The target is an actinomycete holo-[acyl-carrier-protein] synthase, the enzyme that attaches a phosphopantetheine arm to acyl carrier protein. The site is built from several helices, the loops beside them and a short stretch of strand. The binder is a 116-residue nanobody, numbered sequentially along its chain rather than by an antibody scheme. All structures and binding effects described here are computed predictions, not experimental results.

Target sequence: MAIRVGVDVVHISRMRRLLDQQPGLRTELFTSGERRTCGERRNGVGRLAARFAAKEAVLKAFGTGIGPRMRWIDVEIVTGALGRPSVQLYGEVAAVSARRGTQEIDVSLSHTGDVAVANAVVVTSPPDRPGEEEPSCCSS

Starting nanobody: EVQLQASGGGLVQAGGSLRLSCAASRSLTGPIGMGWYRQAPGKQRELVASITRQGTITYPDSVKGRFAISRDNAENTVYLQMNSLKPEDTAVYYCNTVGGPLMEFWGQGTQVTVSS

Structure prediction before any mutation:
């Protein structure tokens, strides 16, 4: 079992400036689900910044950063019940995750003032054991 | 780190054309986007053209239809073709790129002067 971590910090004012100057980046950086969840209003940029930090953190945990065939929307931060975030992967990022034997990915996001931060944890399992034996760890 | 080298500025008569280029010291396939900005004396720096990693292009109304940004990832270069130049286009032109943590990297400016 291997545990890999990533962290990223994003200034919300930089995200706001970038999105104001280059409106096409909203659709390039964020899925439609993320844009709906974070809101169409100006006060949603903090939530978008935190999601961008989460995407970076996930890619850092894989050790790749954004690679040539990867898209930012290949990492989606999905908001579940009670606002708990989870990660959905697509495309080349999903392929990297599969090759790494990823068992679990978790993220935590927060923002306050001008700072958004996210952490990611990726847990990989060892390969299937040769000669696959049923565990008898509880023989007593 | 990315080092950006901008070139192609100069003096041109109104109605003329210039092509600016900005070469990066390494591959630009990772950045979020690239852009050209300009700053005239006494004015704030303003966006002139941008192109995203996936190729989405943005122009302000002041240059739309006259300027064209393009990108050559094999040469790590971004270009700005400027046509139908007007005296109000006179400025120092800067290229930039935006990296992963939204860090901006800026090239040296190149002077563009459009005489009437």
């Amino acid at each position: 079992m291997a545990i890999r971590v990533g962290v990223d910090v994003v200034h919300i004012s930089r995200m706001r400036r970038l999105l104001d100057q280059q409106p096409g980046l909203r659709t390039e950086l964020f899925t439609s689900g993320e844009r709906r969840t974070c809101g169409e209003r100006r006060n949603g940029v903090g939530r978008l910044a935190a999601r961008f930090a989460a995407k970076e953190a996930v890619l850092k945990a894989f050790g790749t950063g954004i690679g040539p065939r990867m898209r930012w929307i290949d990492v989606e931060i999905v908001t579940g019940a009670l606002g708990r975030p989870s990660v959905q992967l697509y495309g080349e990022v999903a392929a990297v995750s599969a090759r790494r034997g990823t068992q679990e990915i978790d993220v935590s996001l927060s923002h306050t003032g001008d700072v958004a931060v996210a952490n990611a944890v990726v847990v990989t399992s060892p390969p299937d054991r040769p000669g696959e034996e049923e565990p008898s760890c509880c023989s007593s | 780190e990315v080092q950006l080298q901008a070139s192609g500025g100069g003096l041109v008569q109104a109605g003329g054309s210039l092509r600016l280029s900005c070469a990066a010291s390494r591959s630009l396939t990772g950045p979020i986007g690239m852009g050209w900005y300009r700053q005239a004396p006494g004015k704030q720096r303003e966006l002139v053209a941008s192109i995203t990693r996936q190729g989405t292009i943005t122009y302000p109304d002041s240059v739309k239809g006259r300027f064209a940004i393009s990108r050559d990832n094999a040469e790590n270069t971004v270009y700005l073709q400027m046509n139908s130049l007007k005296p109000e286009d006179t400025a120092v032109y800067y290229c930039n790129t935006v990296g992963g943590p939204l860090m901006e990297f800026w090239g040296q400016g190149t002077q563009v002067t459009v005489s009437s």

Each swap changes the nanobody, and each variant is compared with the working design, the best one so far.

What happens when CDR2 receives R53→S and Q54→N? Predicted affinity decreases sharply. Binder R53 hydrogen-bonds to the backbone of target G67, P68 and M70, whereas the short serine reaches only target E28. Binder N54 still holds E28, so losing the arginine's reach is the likelier cause, though the swaps are not separated.

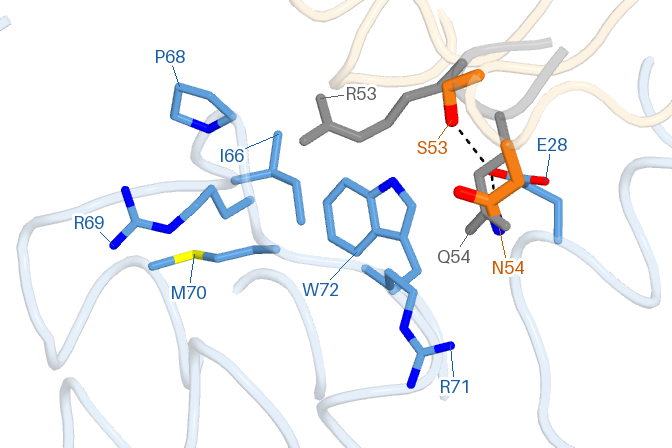
R53→S and Q54→N near target E28 and the P68–W72 stretch, with old side chains gray, new ones orange and target residues blue. Dashes in these pictures mark polar contacts in a single prediction; the text follows the consensus of the predictions, so the two can differ.

How does the nanobody respond to G30→V in CDR1 with T58→Q in CDR2? The pair is predicted to be tolerated, with no clear gain, so the starting design stays. Neither residue at binder position 30 makes steady contact. Binder Q58 packs against target P23, which threonine only grazed, but a few contacts elsewhere disappear.

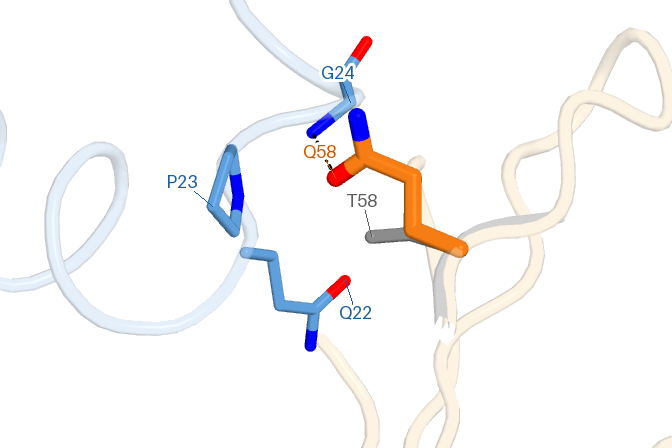
T58→Q beside target Q22, P23 and G24, with the old binder overlaid on the new pose.

What about Q54→A in CDR2 with G100→W in CDR3? This variant is predicted to bind more weakly. Alanine keeps the backbone hydrogen bond to target E28 but gives up glutamine's packing there. Binder G100 lay just within reach of target F52 and E56, yet the bulky tryptophan finds no stable partner. Either swap could be responsible.

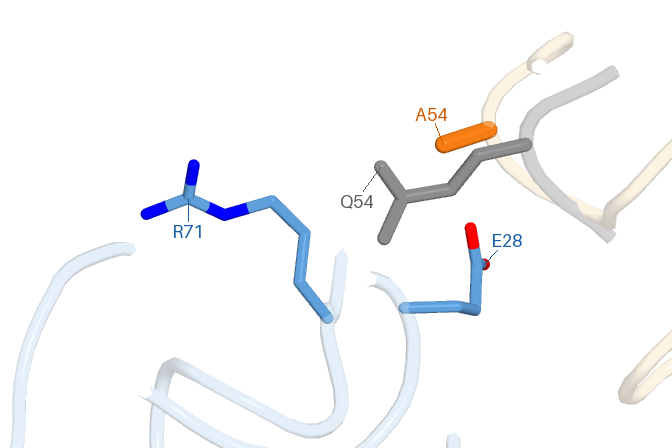
Q54→A beside target E28 and R71.

What does S50→A in CDR2 do on its own? It is expected to enhance affinity, and the variant becomes the working design. Both side chains rest against target Q22, and binder T56 gains a hydrogen bond to target E28. Serine's hydroxyl had no hydrogen bond to the target, so a plain methyl group may be cheaper to bury.

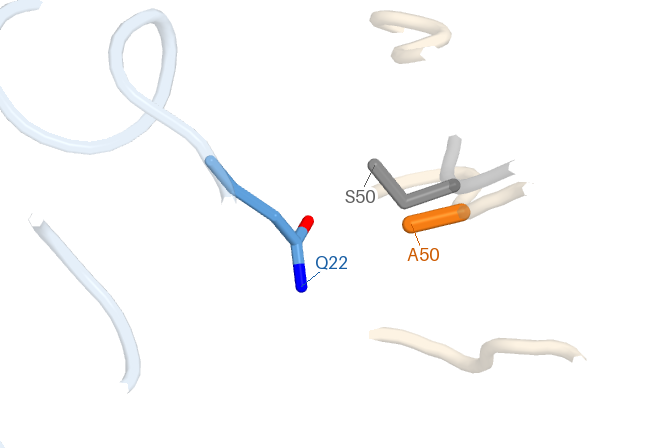
S50→A beside target Q22.

With A50 in place, how do R53→L and Q54→H fare? They are expected to reduce affinity. Leucine cannot donate the side-chain hydrogen bonds that binder R53 makes to the backbone of target G67 and M70, and it loses the packing on target I66. Binder H54 preserves glutamine's contacts with target E28 and R71, so suspicion again falls on position 53.

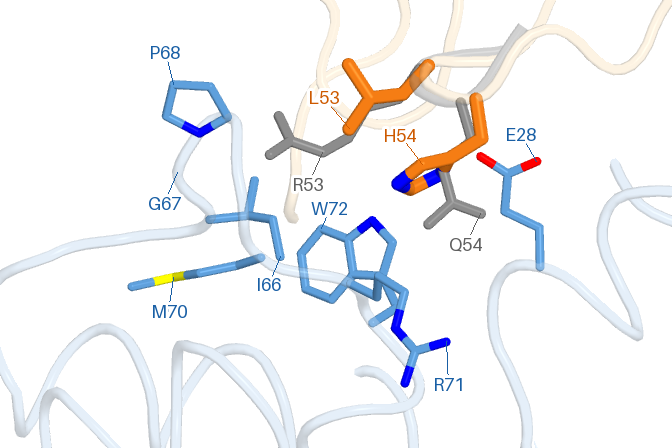
R53→L and Q54→H among target E28, I66, G67, M70 and R71.

What follows from Q54→R and T56→I, both in CDR2? Predicted affinity is essentially unchanged, and the pair is set aside. Binder R54 adds a hydrogen bond to the backbone of target T27 but sits near the like charge of target R71. Binder I56 trades threonine's hydrogen bond to target E28 for packing on T27 and E28. Gains and losses may cancel.

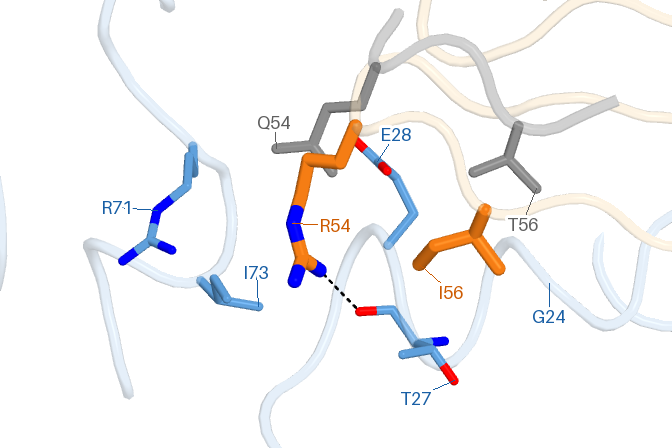
Q54→R and T56→I near target G24, T27, E28, R71 and I73.

How does R53→I combined with T58→Q compare? Predicted affinity decreases. Isoleucine keeps the packing on target I66 but cannot hydrogen-bond to the G67 and M70 backbone. Binder Q58 leaves target Q22 and bonds to the backbone of G24. Since T58→Q appeared earlier in a tolerated pair, removing the arginine is the more plausible cause.

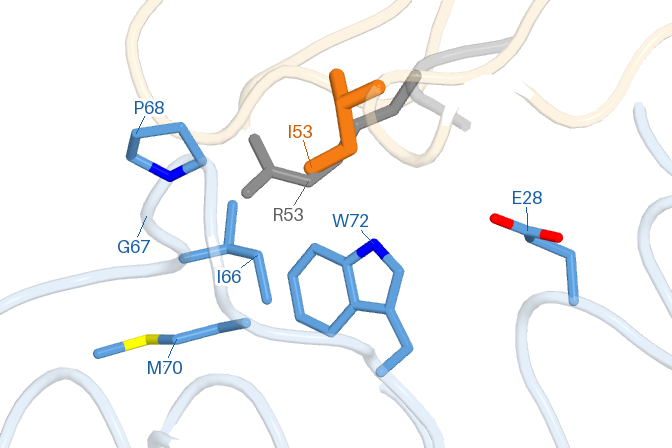
R53→I near target E28, I66, G67, P68 and M70.

What is the effect of P31→M in CDR1 with Q54→N? Binding is predicted to stay about the same, and neither swap is kept. Binder position 31 loses its packing and backbone hydrogen bond with target W72, while binder I32 picks up contact with that ring. Binder N54 holds target E28 and R71. Its acceptance here suggests that R53→S drove the large loss when those two were paired.

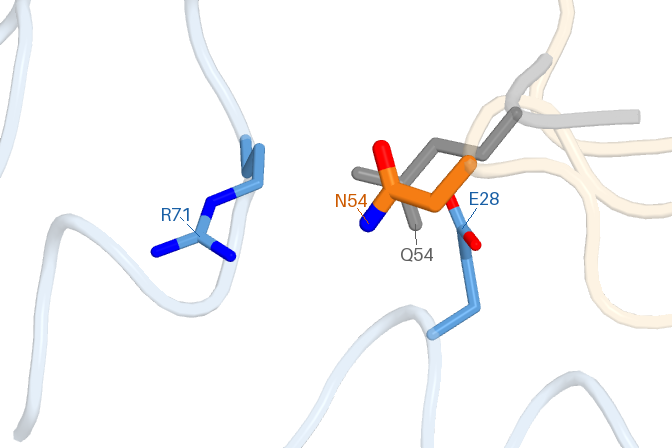
Q54→N beside target E28 and R71.

What comes of T58→D in CDR2 with P101→S in CDR3? The variant is predicted to bind more tightly and becomes the working design. Binder P101 only brushed the target's D8–V10 strand. Serine hydrogen-bonds to target D8 and, through its backbone, to target E56, which fits its having the hydroxyl and backbone NH that proline lacks. Binder D58 packs on target Q22 as threonine did. The new bonds are an attractive explanation, but either swap may contribute.

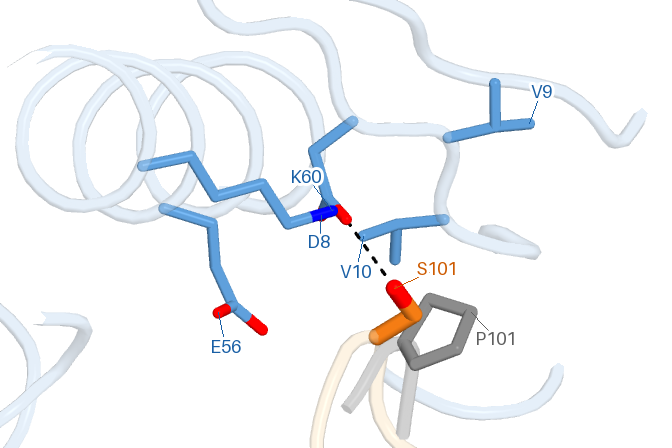
P101→S near target D8, V9, V10, E56 and K60.

Where do D58→K and the CDR3 swap E104→L lead? They are predicted to be severely damaging. Leucine cannot form the salt bridge that binder E104 makes with target R17. Lysine reverses the charge at binder position 58 and shifts its contact from target Q22 to P23, while binder P31 loses its hold on target I66 and W72. The broken bridge is a likely contributor, but its share is unknown.

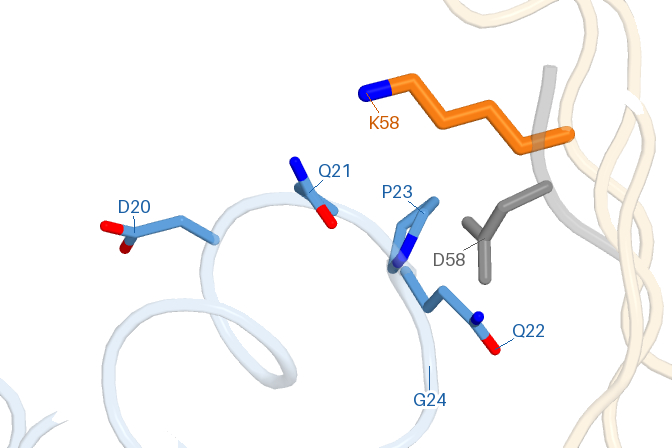
D58→K beside the target stretch from D20 to G24.

How does T56→P alone affect binding? It is predicted to be tolerated without benefit, so threonine stays. Binder T56 packs on target G24 and hydrogen-bonds to target E28, while proline makes only glancing contact with either. That hydrogen bond therefore seems dispensable.

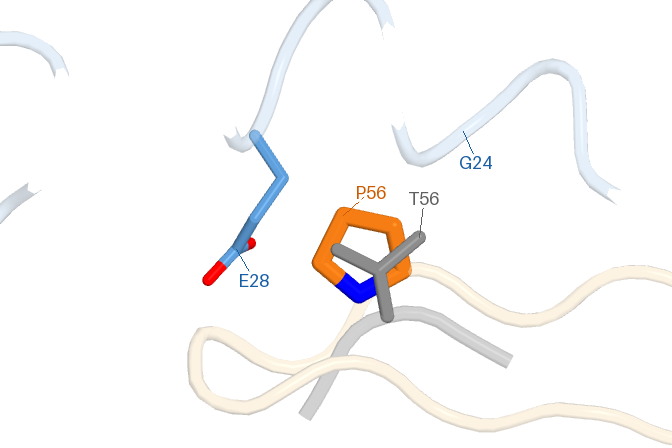
T56→P beside target G24 and E28.

And I32→H in CDR1? This swap is expected to reduce affinity. Binder I32 sits among target L25, F52 and W72. Histidine keeps both aromatic neighbors and even hydrogen-bonds to W72, but no longer touches L25. A polar ring probably suits this greasy patch less well than an aliphatic side chain, despite the extra bond.

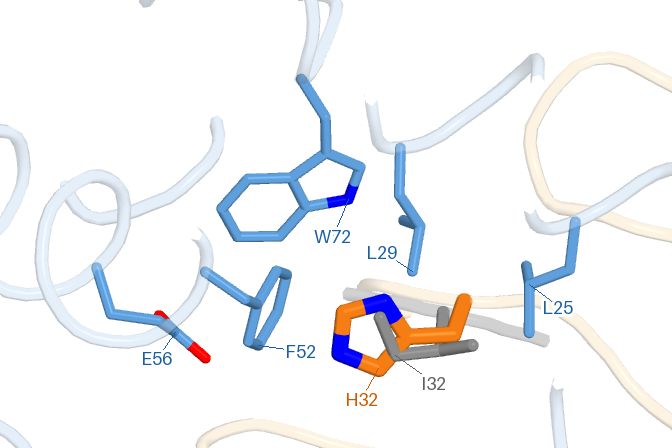
I32→H among target L25, L29, F52, E56 and W72.

What results from T52→V in CDR2 with L102→E in CDR3? Predicted affinity falls steeply, and the complex cannot be modelled reliably, so the new contacts are unknown. Binder L102 had nestled among target V10, R14, M15, L18 and F52, a mostly hydrophobic pocket where a carboxylate would likely be costly to bury. Valine also lacks the hydroxyl with which binder T52 bonded to target E28. Both changes could matter.

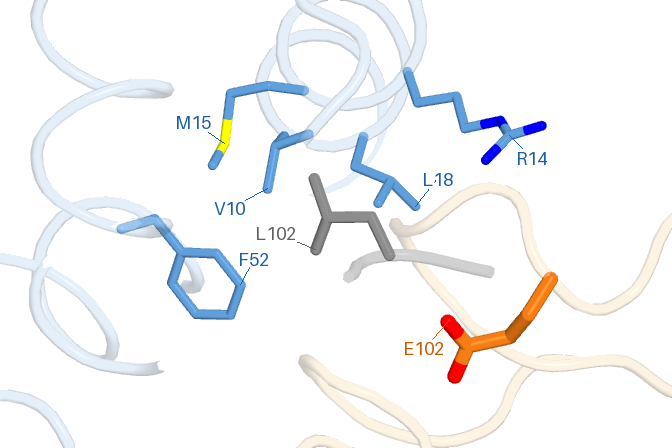
L102→E among target V10, R14, M15, L18 and F52, with the variant overlaid on the earlier design's pose.

What do Q54→R and T56→I do now that the nanobody carries D58 and S101? Here the pair is predicted to be advantageous, and it joins the working design. Binder R54 again bonds to the backbone of target T27 and lies near R71, but now also forms a salt bridge with target E28. Binder I56 covers target G24, T27 and E28, and binder I32 shifts from target L25 to L29. A subtly different fit may explain why a previously neutral pair helps.

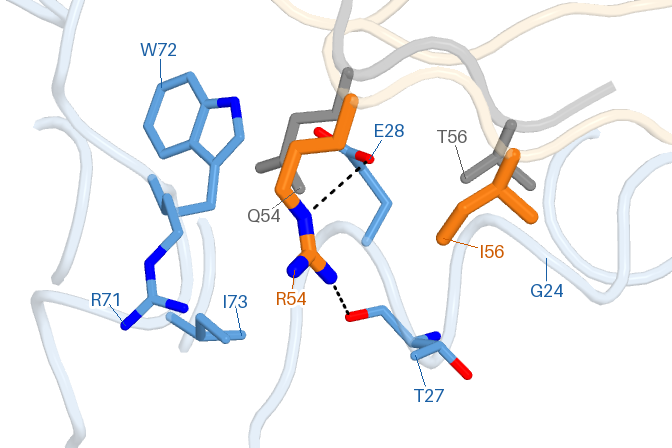
Q54→R and T56→I near target G24, T27, E28 and R71.

What does P31→M do by itself? Predicted affinity hardly moves, and proline is retained. As before, methionine finds no lasting contact and the backbone hydrogen bond to target W72 disappears, so that bond appears to contribute little.

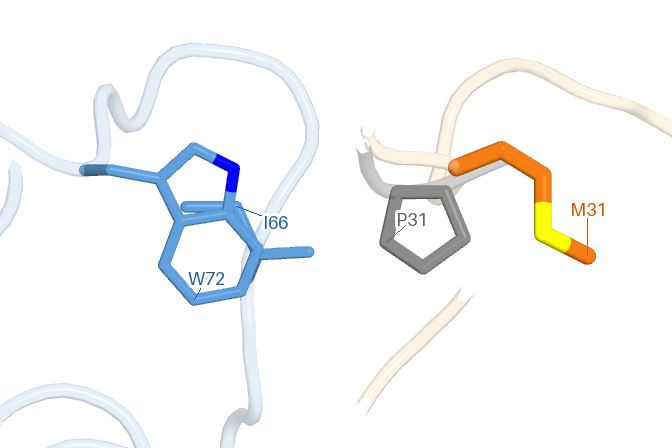
P31→M near target I66 and W72.

How do V98→W and G100→A in CDR3 perform? The variant is predicted to bind more weakly and is dropped. Tryptophan packs on target L18 just as valine did, and alanine, like glycine, only skims target E56. Binder I32 loses contact with target L29, but the contacts offer no clear explanation.

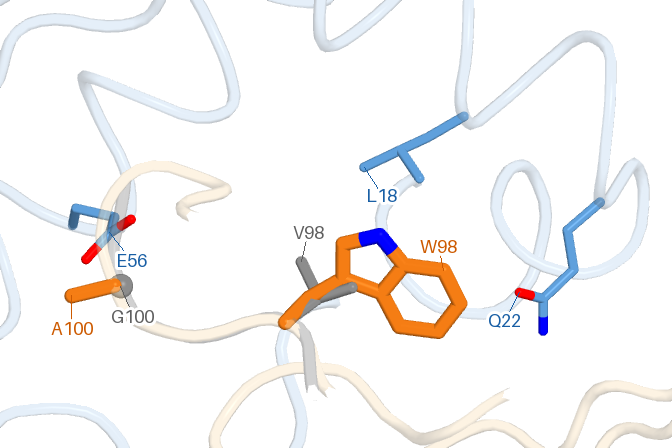
V98→W and G100→A near target L18, Q22 and E56.

The best design overall carries S50→A, Q54→R, T56→I, T58→D and P101→S. It is predicted to bind much more tightly than the starting nanobody, with a confidently modelled interface.

Final nanobody: EVQLQASGGGLVQAGGSLRLSCAASRSLTGPIGMGWYRQAPGKQRELVAAITRRGIIDYPDSVKGRFAISRDNAENTVYLQMNSLKPEDTAVYYCNTVGGSLMEFWGQGTQVTVSS

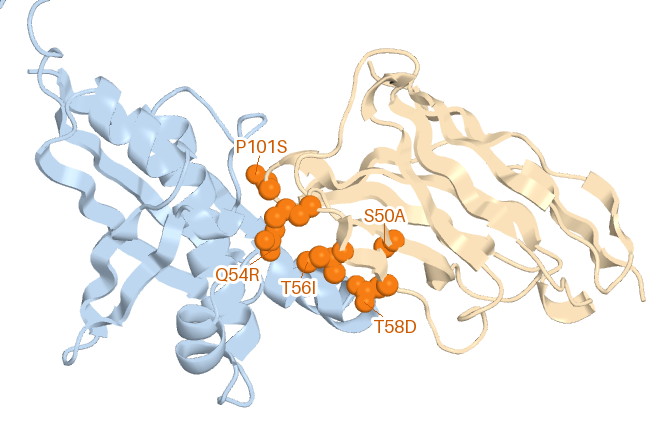
The final complex, with the target pale blue, the binder pale orange and side chains that differ from the start as orange spheres.

The predictions favor a binder that covers two hydrophobic patches with aliphatic side chains: binder L102 against target V10, M15, L18 and F52, and binder I32 against target L29, F52 and W72. Around these, they favor well-matched polar partners. Binder R53 reaches the backbone of target G67 and M70, binder E104 pairs with target R17, and binder T52 hydrogen-bonds to target E28. Alanine suits binder position 50, beside target Q22. Binder S101, facing target D8 and E56, is favored together with D58, and on that background so are R54 and I56 around target T27 and E28.

Binder position 31 accepts methionine, and position 56 accepts several side chains. The predictions argue against replacing R53 with a shorter, uncharged residue or placing histidine at 32. On the evidence of paired swaps only, they also caution against a charge at 102, valine at 52, lysine at 58, losing the acid at 104, and added bulk at 98 or 100.